Substitutions in a minibinder against a Cupriavidus LysR-type protein

The target is an HTH lysR-type domain-containing protein from Cupriavidus.

Target sequence: MWSTHPPRKPDPPGSTPAPERERYTVALPVRPPEDFQHHNPPIRHVNTGHLRRFILLMQFRSAIAAERHSGIRAACILYATRRIEERLGVVLFIRESNQMLPTPAAIRLYPCAVRLLAMWDTIIEDSHARSRNQAPTDE

Starting minibinder: MDDEEEKFYKKFPKPIQKMVKAVRKFKKAIEEAEENGADEKEVEKAFKKLEEVFNELIELLLKIFIEENKKEEQ

Here is the predicted structure of the unmutated complex.
Amino acid sequence: MWSTHPPRKPDPPGSTPAPERERYTVALPVRPPEDFQHHNPPIRHVNTGHLRRFILLMQFRSAIAAERHSGIRAACILYATRRIEERLGVVLFIRESNQMLPTPAAIRLYPCAVRLLAMWDTIIEDSHARSRNQAPTDE
Amino acid sequence: MDDEEEKFYKKFPKPIQKMVKAVRKFKKAIEEAEENGADEKEVEKAFKKLEEVFNELIELLLKIFIEENKKEEQ
Repeated sequence: MWSTHPPRKPDPPGSTPAPERERYTVALPVRPPEDFQHHNPPIRHVNTGHLRRFILLMQFRSAIAAERHSGIRAACILYATRRIEERLGVVLFIRESNQMLPTPAAIRLYPCAVRLLAMWDTIIEDSHARSRNQAPTDE
Repeated sequence: MDDEEEKFYKKFPKPIQKMVKAVRKFKKAIEEAEENGADEKEVEKAFKKLEEVFNELIELLLKIFIEENKKEEQ
């Protein structure tokens, strides 16, 4: 199920990331985590959610630090990254002490993932901006 | 859509043309839902199609990346 609520107001300023804009009467679907459902699409498919979590791990080198920044559970970040590793047949991170060290494969994948997500985000934002015919008014 | 704009799109690889079509369908679904009192099922359907098409682009790039990594492992 996608969002059960209309868009929400932005959170107060602080250390949290800027929230998604709350200007829609039409909620965008949220992809559920890969799990146990019998009739879900193949769970081995890499999607934008997997790429976002990979990017977070690249930026913070720690799933816990990434969770603190994003609010996404560390376990979900690690799981999504493992899904990409399984799909590619490569190792993207090596655990060392309290950090995740990226491999050469992760370093090469990172700019591609960033560009793909930037394209996706632009497409989604542009679609909403045109359909609403006005700029968001929150904030 | 203009004849010039359509000719421009035909120069792109087919996965990009497919993506453009999916984006247009999604934008239309949103506009119609907001003007006509929202059939959110049509927006969800168009969004899922858009997501499918975009995931196909992701898969294409990952396959290219996988092939490059295999060559470098020699």

All structures and effects on binding below are a computer model's predictions, presumably reasonable but never measured.

1. What does Glu59Arg do to the starting design, our first baseline? Glu59, in the binder's third helix, hydrogen-bonds to target His45 and forms a salt bridge with target Arg87. Result: The mutant ranks worse. The arginine only grazes target His45 and Val46, and its positive charge is probably unwelcome near Arg87.

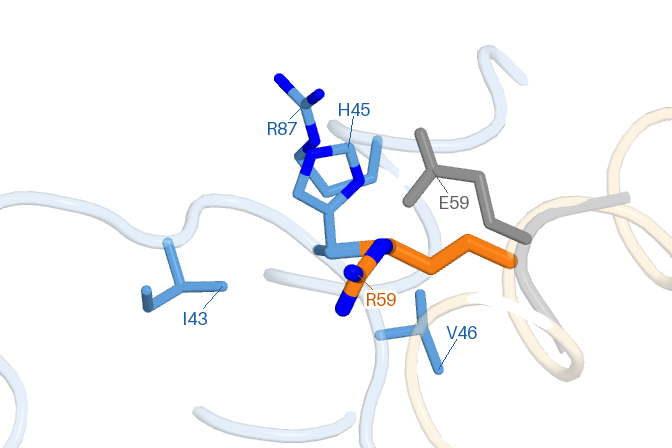
Glu59Arg near target His45, Val46 and Arg87, with the old side chain in gray, the new one in orange and target residues in blue. In every panel, a dashed line is a polar contact in that particular model; only those that persist from model to model count as bonds in the text.

2. What happens with Leu50Thr, at a third-helix position that rests against target Trp120? Result: Predicted binding is weaker. Threonine still meets Trp120, but binder Glu59 loses its hydrogen bond to target His45. A partly polar side chain may be a poorer partner for the tryptophan ring.

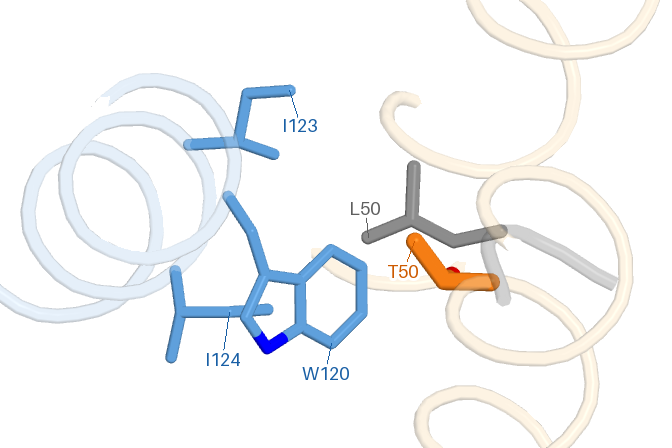
Leu50Thr beside target Trp120, Ile123 and Ile124.

3. How does Phe26Tyr fare, adding a hydroxyl to a second-helix ring that touches target Leu28 and Ser127? Result: It is predicted to improve binding and becomes the baseline. Tyrosine gives up Leu28, keeps Ser127, and both contacts and hydrogen-bonds to target His128. That added polar link is the likely benefit.

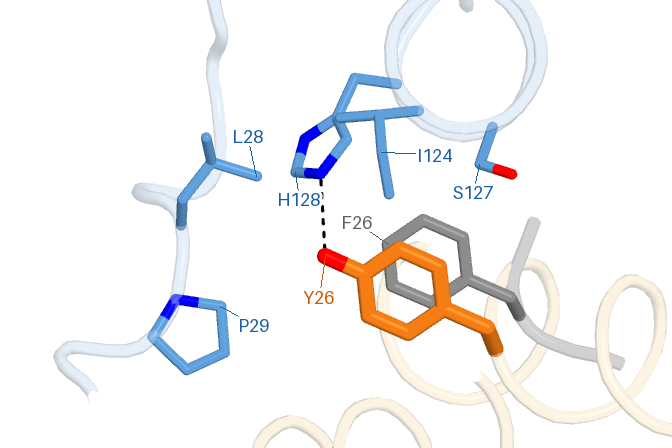
Phe26Tyr among target Leu28, Ser127 and His128.

4. What comes of pairing Glu34Ser with Glu59Tyr? Glu34, in the second helix, lies against target Thr25 and Val26, while Glu59 meets target His45 and Arg87. Result: The ranking is about the same, so the baseline stays. Serine hydrogen-bonds to target Arg23 and the backbone of Tyr24, and the new tyrosine leans on target Arg87 and Leu88. These contacts may offset the lost salt bridge, though the two effects cannot be separated.

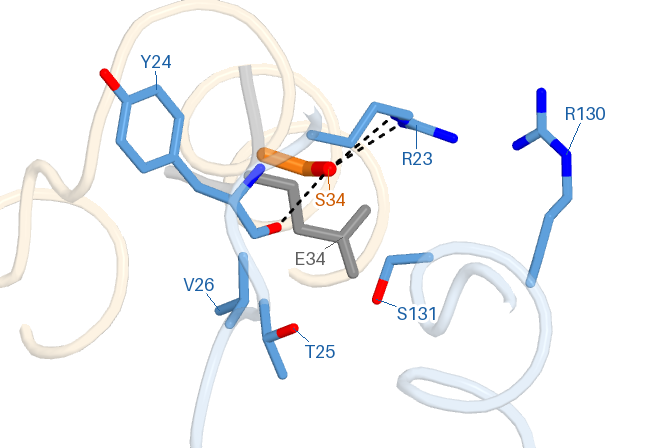
Glu34Ser with target Arg23, Tyr24, Thr25 and Val26.

5. What about Glu34Asp, which shortens the acid lying against target Thr25 and Val26? Result: It is predicted to impair binding. Aspartate leaves both, making only slight contact with target Arg130, and binder Lys27 loses its salt bridge to target Asp126. It seems to offer neither glutamate's reach nor the hydrogen bonds that serine found.

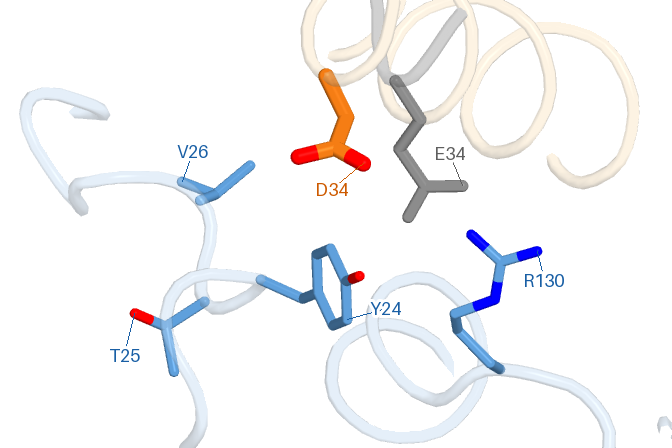
Glu34Asp near target Thr25, Val26 and Arg130.

6. How do Lys10Ala and Phe65Val act together? Lys10, in the first helix, has no lasting target contact, and Phe65, in the third, touches target Arg108 and Leu109. Result: This mutant ranks better, and both substitutions carry forward. Valine keeps those neighbors and adds target Cys112, while alanine stays off the interface. A compact nonpolar group may fit this patch more closely, but neither substitution is tested alone.

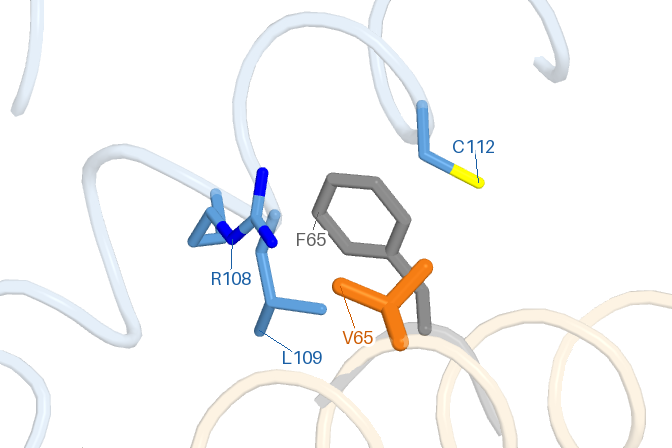
Phe65Val against target Arg108, Leu109 and Cys112.

7. Does the target notice Glu35His and Lys49Val, in the second and third helices, where neither original residue keeps a contact with it? Result: Predicted binding is essentially unchanged, and neither is kept. The new side chains also stay clear of the target, which probably explains the indifference.

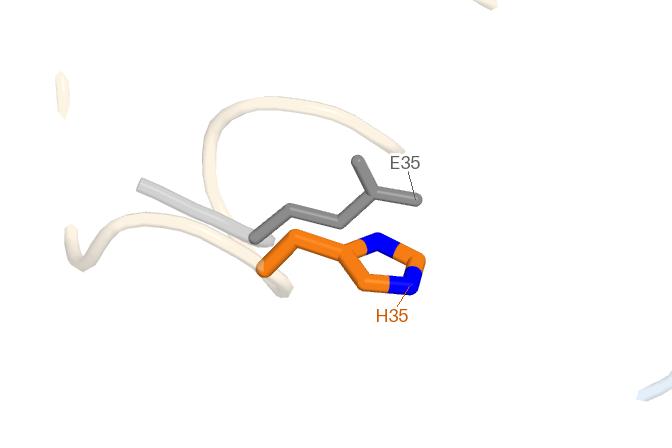
Glu35His, with no target residue close enough to draw.

8. And Glu35His alone, at that same non-contacting position? Result: It ranks level with the baseline and is set aside. Histidine again finds no partner, so the previous tie is unlikely to hide two opposing effects.

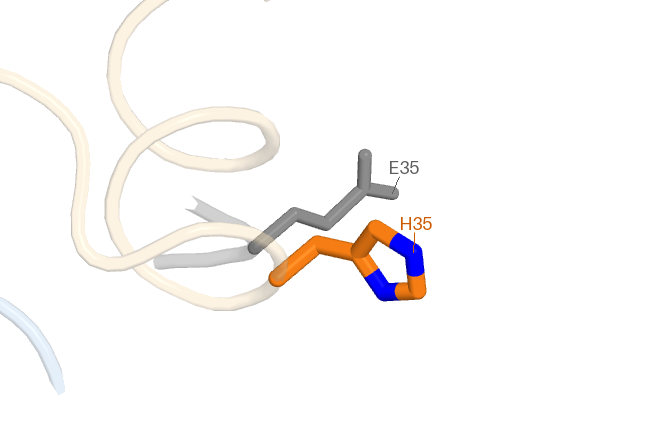
Glu35His as a single substitution, with no target residue in drawing range.

9. What follows from Ile30Val, Phe47His, Leu50Val and Glu51Gln together? Ile30, in the second helix, touches target Val26, Ser127 and His128. The other three meet target Trp120, with Phe47 also reaching Pro29 and Ile124. Result: The ranking hardly moves, and the baseline holds. Of the new residues, only Gln51 keeps a firm contact, with Trp120. The binder repositions, bringing its Glu5 to target Met119 and its Phe8 to target Cys112 and Arg115. These first-helix contacts may make up for the losses.

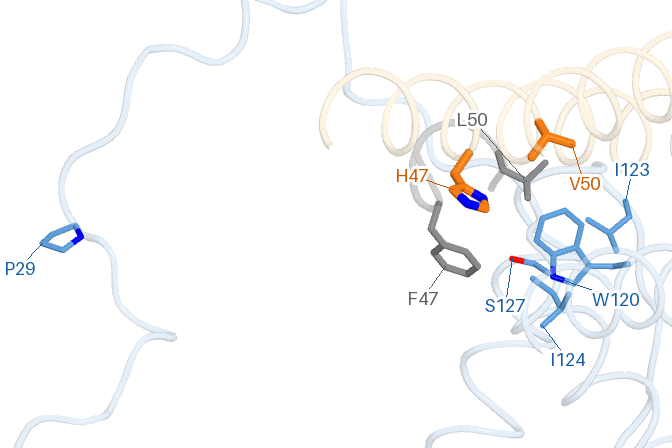
Phe47His and Leu50Val near target Pro29, Trp120, Ile124 and Ser127.

10. What is the effect of Lys27Ala, Phe47Gly, Asn69Leu and Lys70Arg? Lys27, in the second helix, pairs with target Asp126 and touches Ser127, while Phe47 lies against target Pro29, Trp120 and Ile124. Late in the third helix, Asn69 touches target Arg108 and Lys70 has no steady partner. Result: The set is predicted to stabilize the complex and becomes the baseline. Ala27 meets target Ile123, Gly47 brushes target Trp2, Leu69 rests on target Ala105, and Arg70 hydrogen-bonds to the backbone of target Gly89. The binder settles differently, and its Tyr26 leaves target His128. Binder Phe8 now contacts target Cys112 and Arg115, and binder Tyr9 hydrogen-bonds to the Arg115 backbone. Removing bulk may permit this placement, but no single substitution can take the credit.

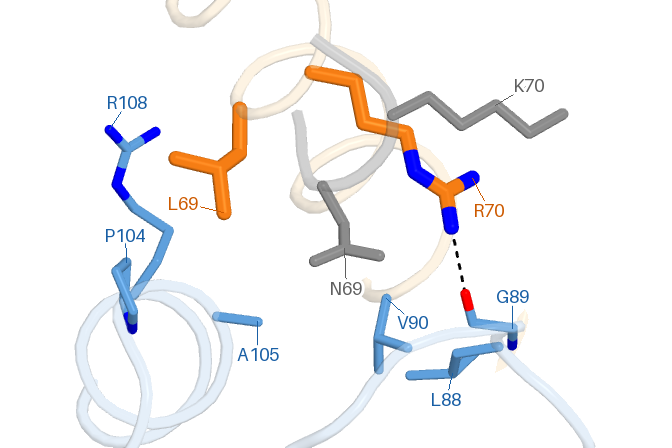
Asn69Leu and Lys70Arg near target Gly89, Ala105 and Arg108, with the old binder superimposed on the new pose.

11. Where do Asp2Glu, Tyr9Leu, Glu31Asp and Phe54Leu lead? Asp2, in a loop, has no steady contact. Besides its hydrogen bond, Tyr9 touches target Leu116 and Met119. Glu31 forms a salt bridge with target Arg130, and Phe54 sits among target Thr48, Leu116, Met119 and Trp120. Result: Predicted binding is far weaker. The binder moves, its Leu9 loses the target, its Asp31 lies against the like-charged target Asp126, and its Leu54 slides toward target Ile123 and Ile124. Losing the aromatic rings and the salt bridge could each contribute.

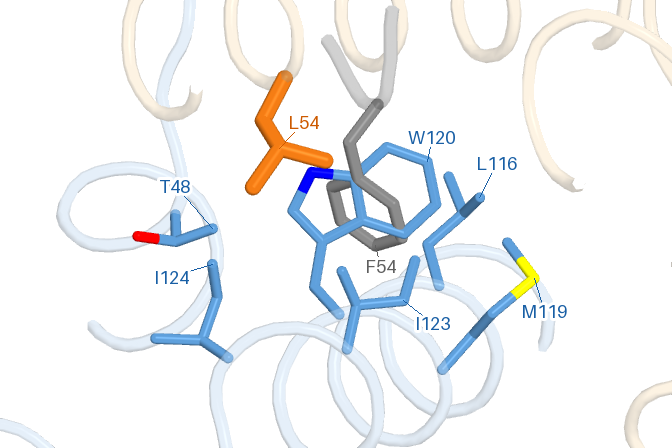
Phe54Leu among target Thr48, Leu116, Met119, Trp120, Ile123 and Ile124.

12. How does the complex respond to Phe8Trp, Ala22Met, Lys45Tyr and Gly47Val? Phe8 touches target Cys112 and Arg115, Gly47 grazes target Trp2, and the other two have no lasting contact. Result: The ranking is much the same, and none is adopted. Trp8 keeps both partners, Met22 reaches target Phe36, Tyr45 stays free, and Val47 brushes target Ile124. The binder shifts and its Tyr9 loses the backbone hydrogen bond, so gains and losses may roughly cancel.

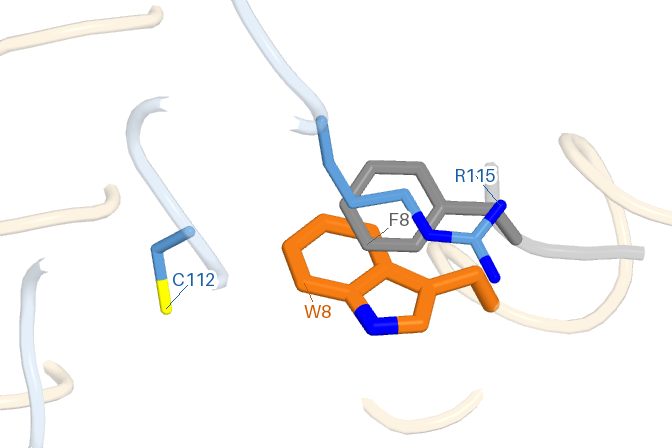
Phe8Trp beside target Cys112 and Arg115.

13. What about Ala38Gly, Asp39Ser, Glu40Met and Gly47Tyr? The first three, around the loop leading into the third helix, have no steady target contact, and Gly47 just reaches target Trp2. Result: The mutant ranks worse. Tyr47 lies against target Trp120 and Ile124, much as phenylalanine did. Binder Tyr26 returns to target His128, while binder Phe8 and Tyr9 let go of target Arg115. A large ring at 47 may favor the earlier placement, although the other substitutions could also matter.

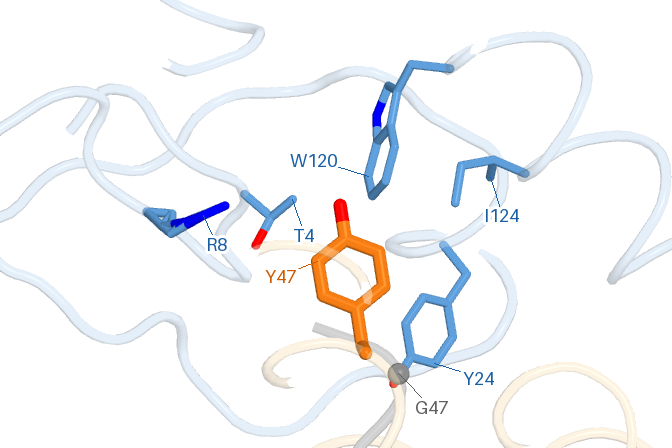
Gly47Tyr near target Trp120 and Ile124, with the old binder superimposed on the new pose.

14. What do Glu31Lys, Glu40Asp, Val65Leu and Arg70Glu do together? Glu31 pairs with target Arg130, and Glu40 has no partner. Val65 touches target Arg108, Leu109 and Cys112, and Arg70 bonds to the backbone of target Gly89. Result: They are predicted to destabilize the complex greatly. Leu65 keeps the same neighbors, but Lys31 turns to target Gln134 and Glu70 loses contact. The binder moves, and its Phe8 and Tyr9 again leave target Arg115. The charge reversals are the likeliest causes, since lysine would repel Arg130 and glutamate cannot donate arginine's hydrogen bond.

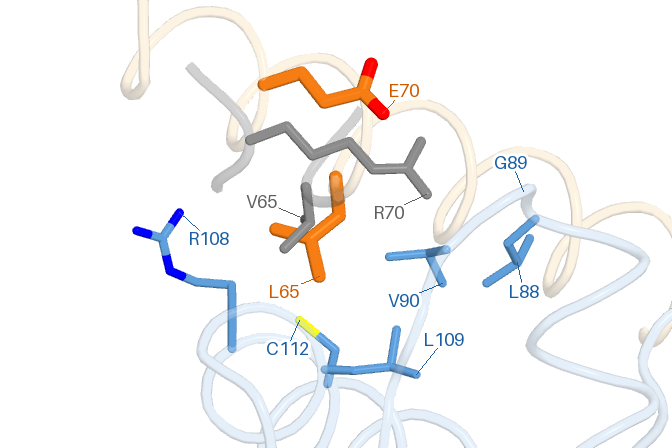
Val65Leu and Arg70Glu near target Gly89, Arg108, Leu109 and Cys112.

15. How does Glu35His fare alongside Glu59Leu? In this baseline, Glu35 forms a salt bridge with target Arg130. Glu59 forms one with target Arg87, touches His45 and hydrogen-bonds to the Val46 backbone. Result: The pair is predicted to impair binding. His35 has no partner, Leu59 retains only nonpolar contact with Arg87, and the binder shifts its first helix off target Arg115. Either lost salt bridge may be responsible. The earlier tolerance of His35 need not hold once the position faces the target.

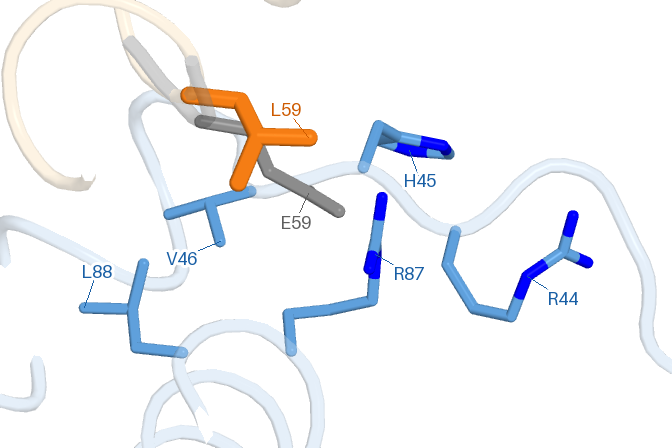
Glu59Leu near target His45, Val46 and Arg87.

16. What does Glu34Asp do now that Glu34 hydrogen-bonds to the backbone of target Met1? Result: It ranks far worse. Aspartate bonds to target Ser131 instead, and the binder swings its Tyr26 back to target His128, losing the Phe8 contacts and the Tyr9 hydrogen bond. Glutamate's extra length probably helps hold the baseline placement.

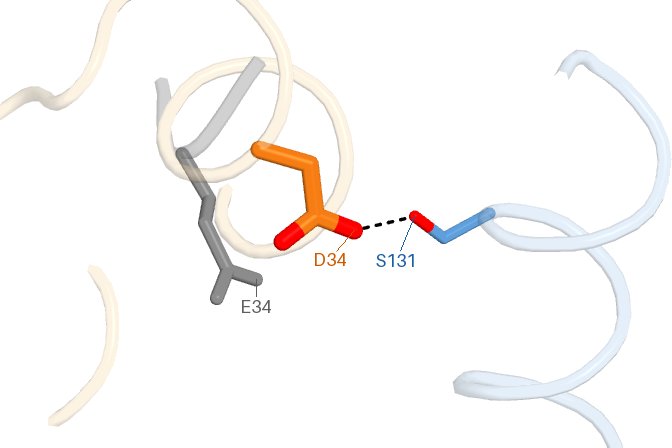
Glu34Asp beside target Ser131, with the old binder superimposed on the new pose.

The best design overall is mutant 10, which carries Lys10Ala, Phe26Tyr, Lys27Ala, Phe47Gly, Phe65Val, Asn69Leu and Lys70Arg. It ranks far better than the start, and its interface is predicted with confidence.

Final sequence: MDDEEEKFYAKFPKPIQKMVKAVRKYAKAIEEAEENGADEKEVEKAGKKLEEVFNELIELLLKIVIEELRKEEQ

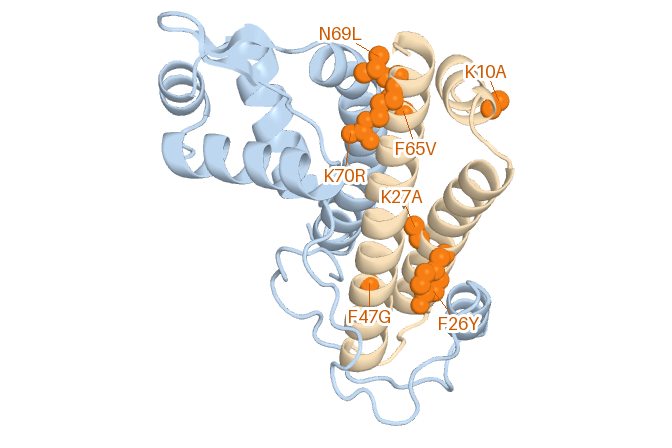
The final complex, with the target in pale blue, the binder in pale orange and side chains that differ from the start as orange spheres.

What does this target want? The predictions favor a long nonpolar face on the binder's third helix. Leu50 and Phe54 cover target Trp120, and Leu57, Ile58, Leu61 and Leu62 gather around target Leu116. Val65, Ile66 and Leu69 extend the face over target Leu109, Leu88 and Ala105. Aromatic residues at binder positions 8 and 9 add a hold on the target stretch from Cys112 to Met119. Small residues at binder positions 27 and 47 accompany this arrangement, though their support comes from combined substitutions.

Around that core, the predictions favor glutamates at binder positions 31 and 35 for target Arg130, at 59 for Arg87 and at 72 for Arg108. They also favor Glu34 and Arg70 for hydrogen bonds to the target backbone. Binder Tyr26 helps in the earlier placement but has no steady target contact in the final one.

The predictions argue against arginine at binder position 59, threonine at 50 and aspartate at 34. Less directly, they discourage reversing the charges at 31 and 70, replacing the rings at 9 and 54, or putting a large ring back at 47.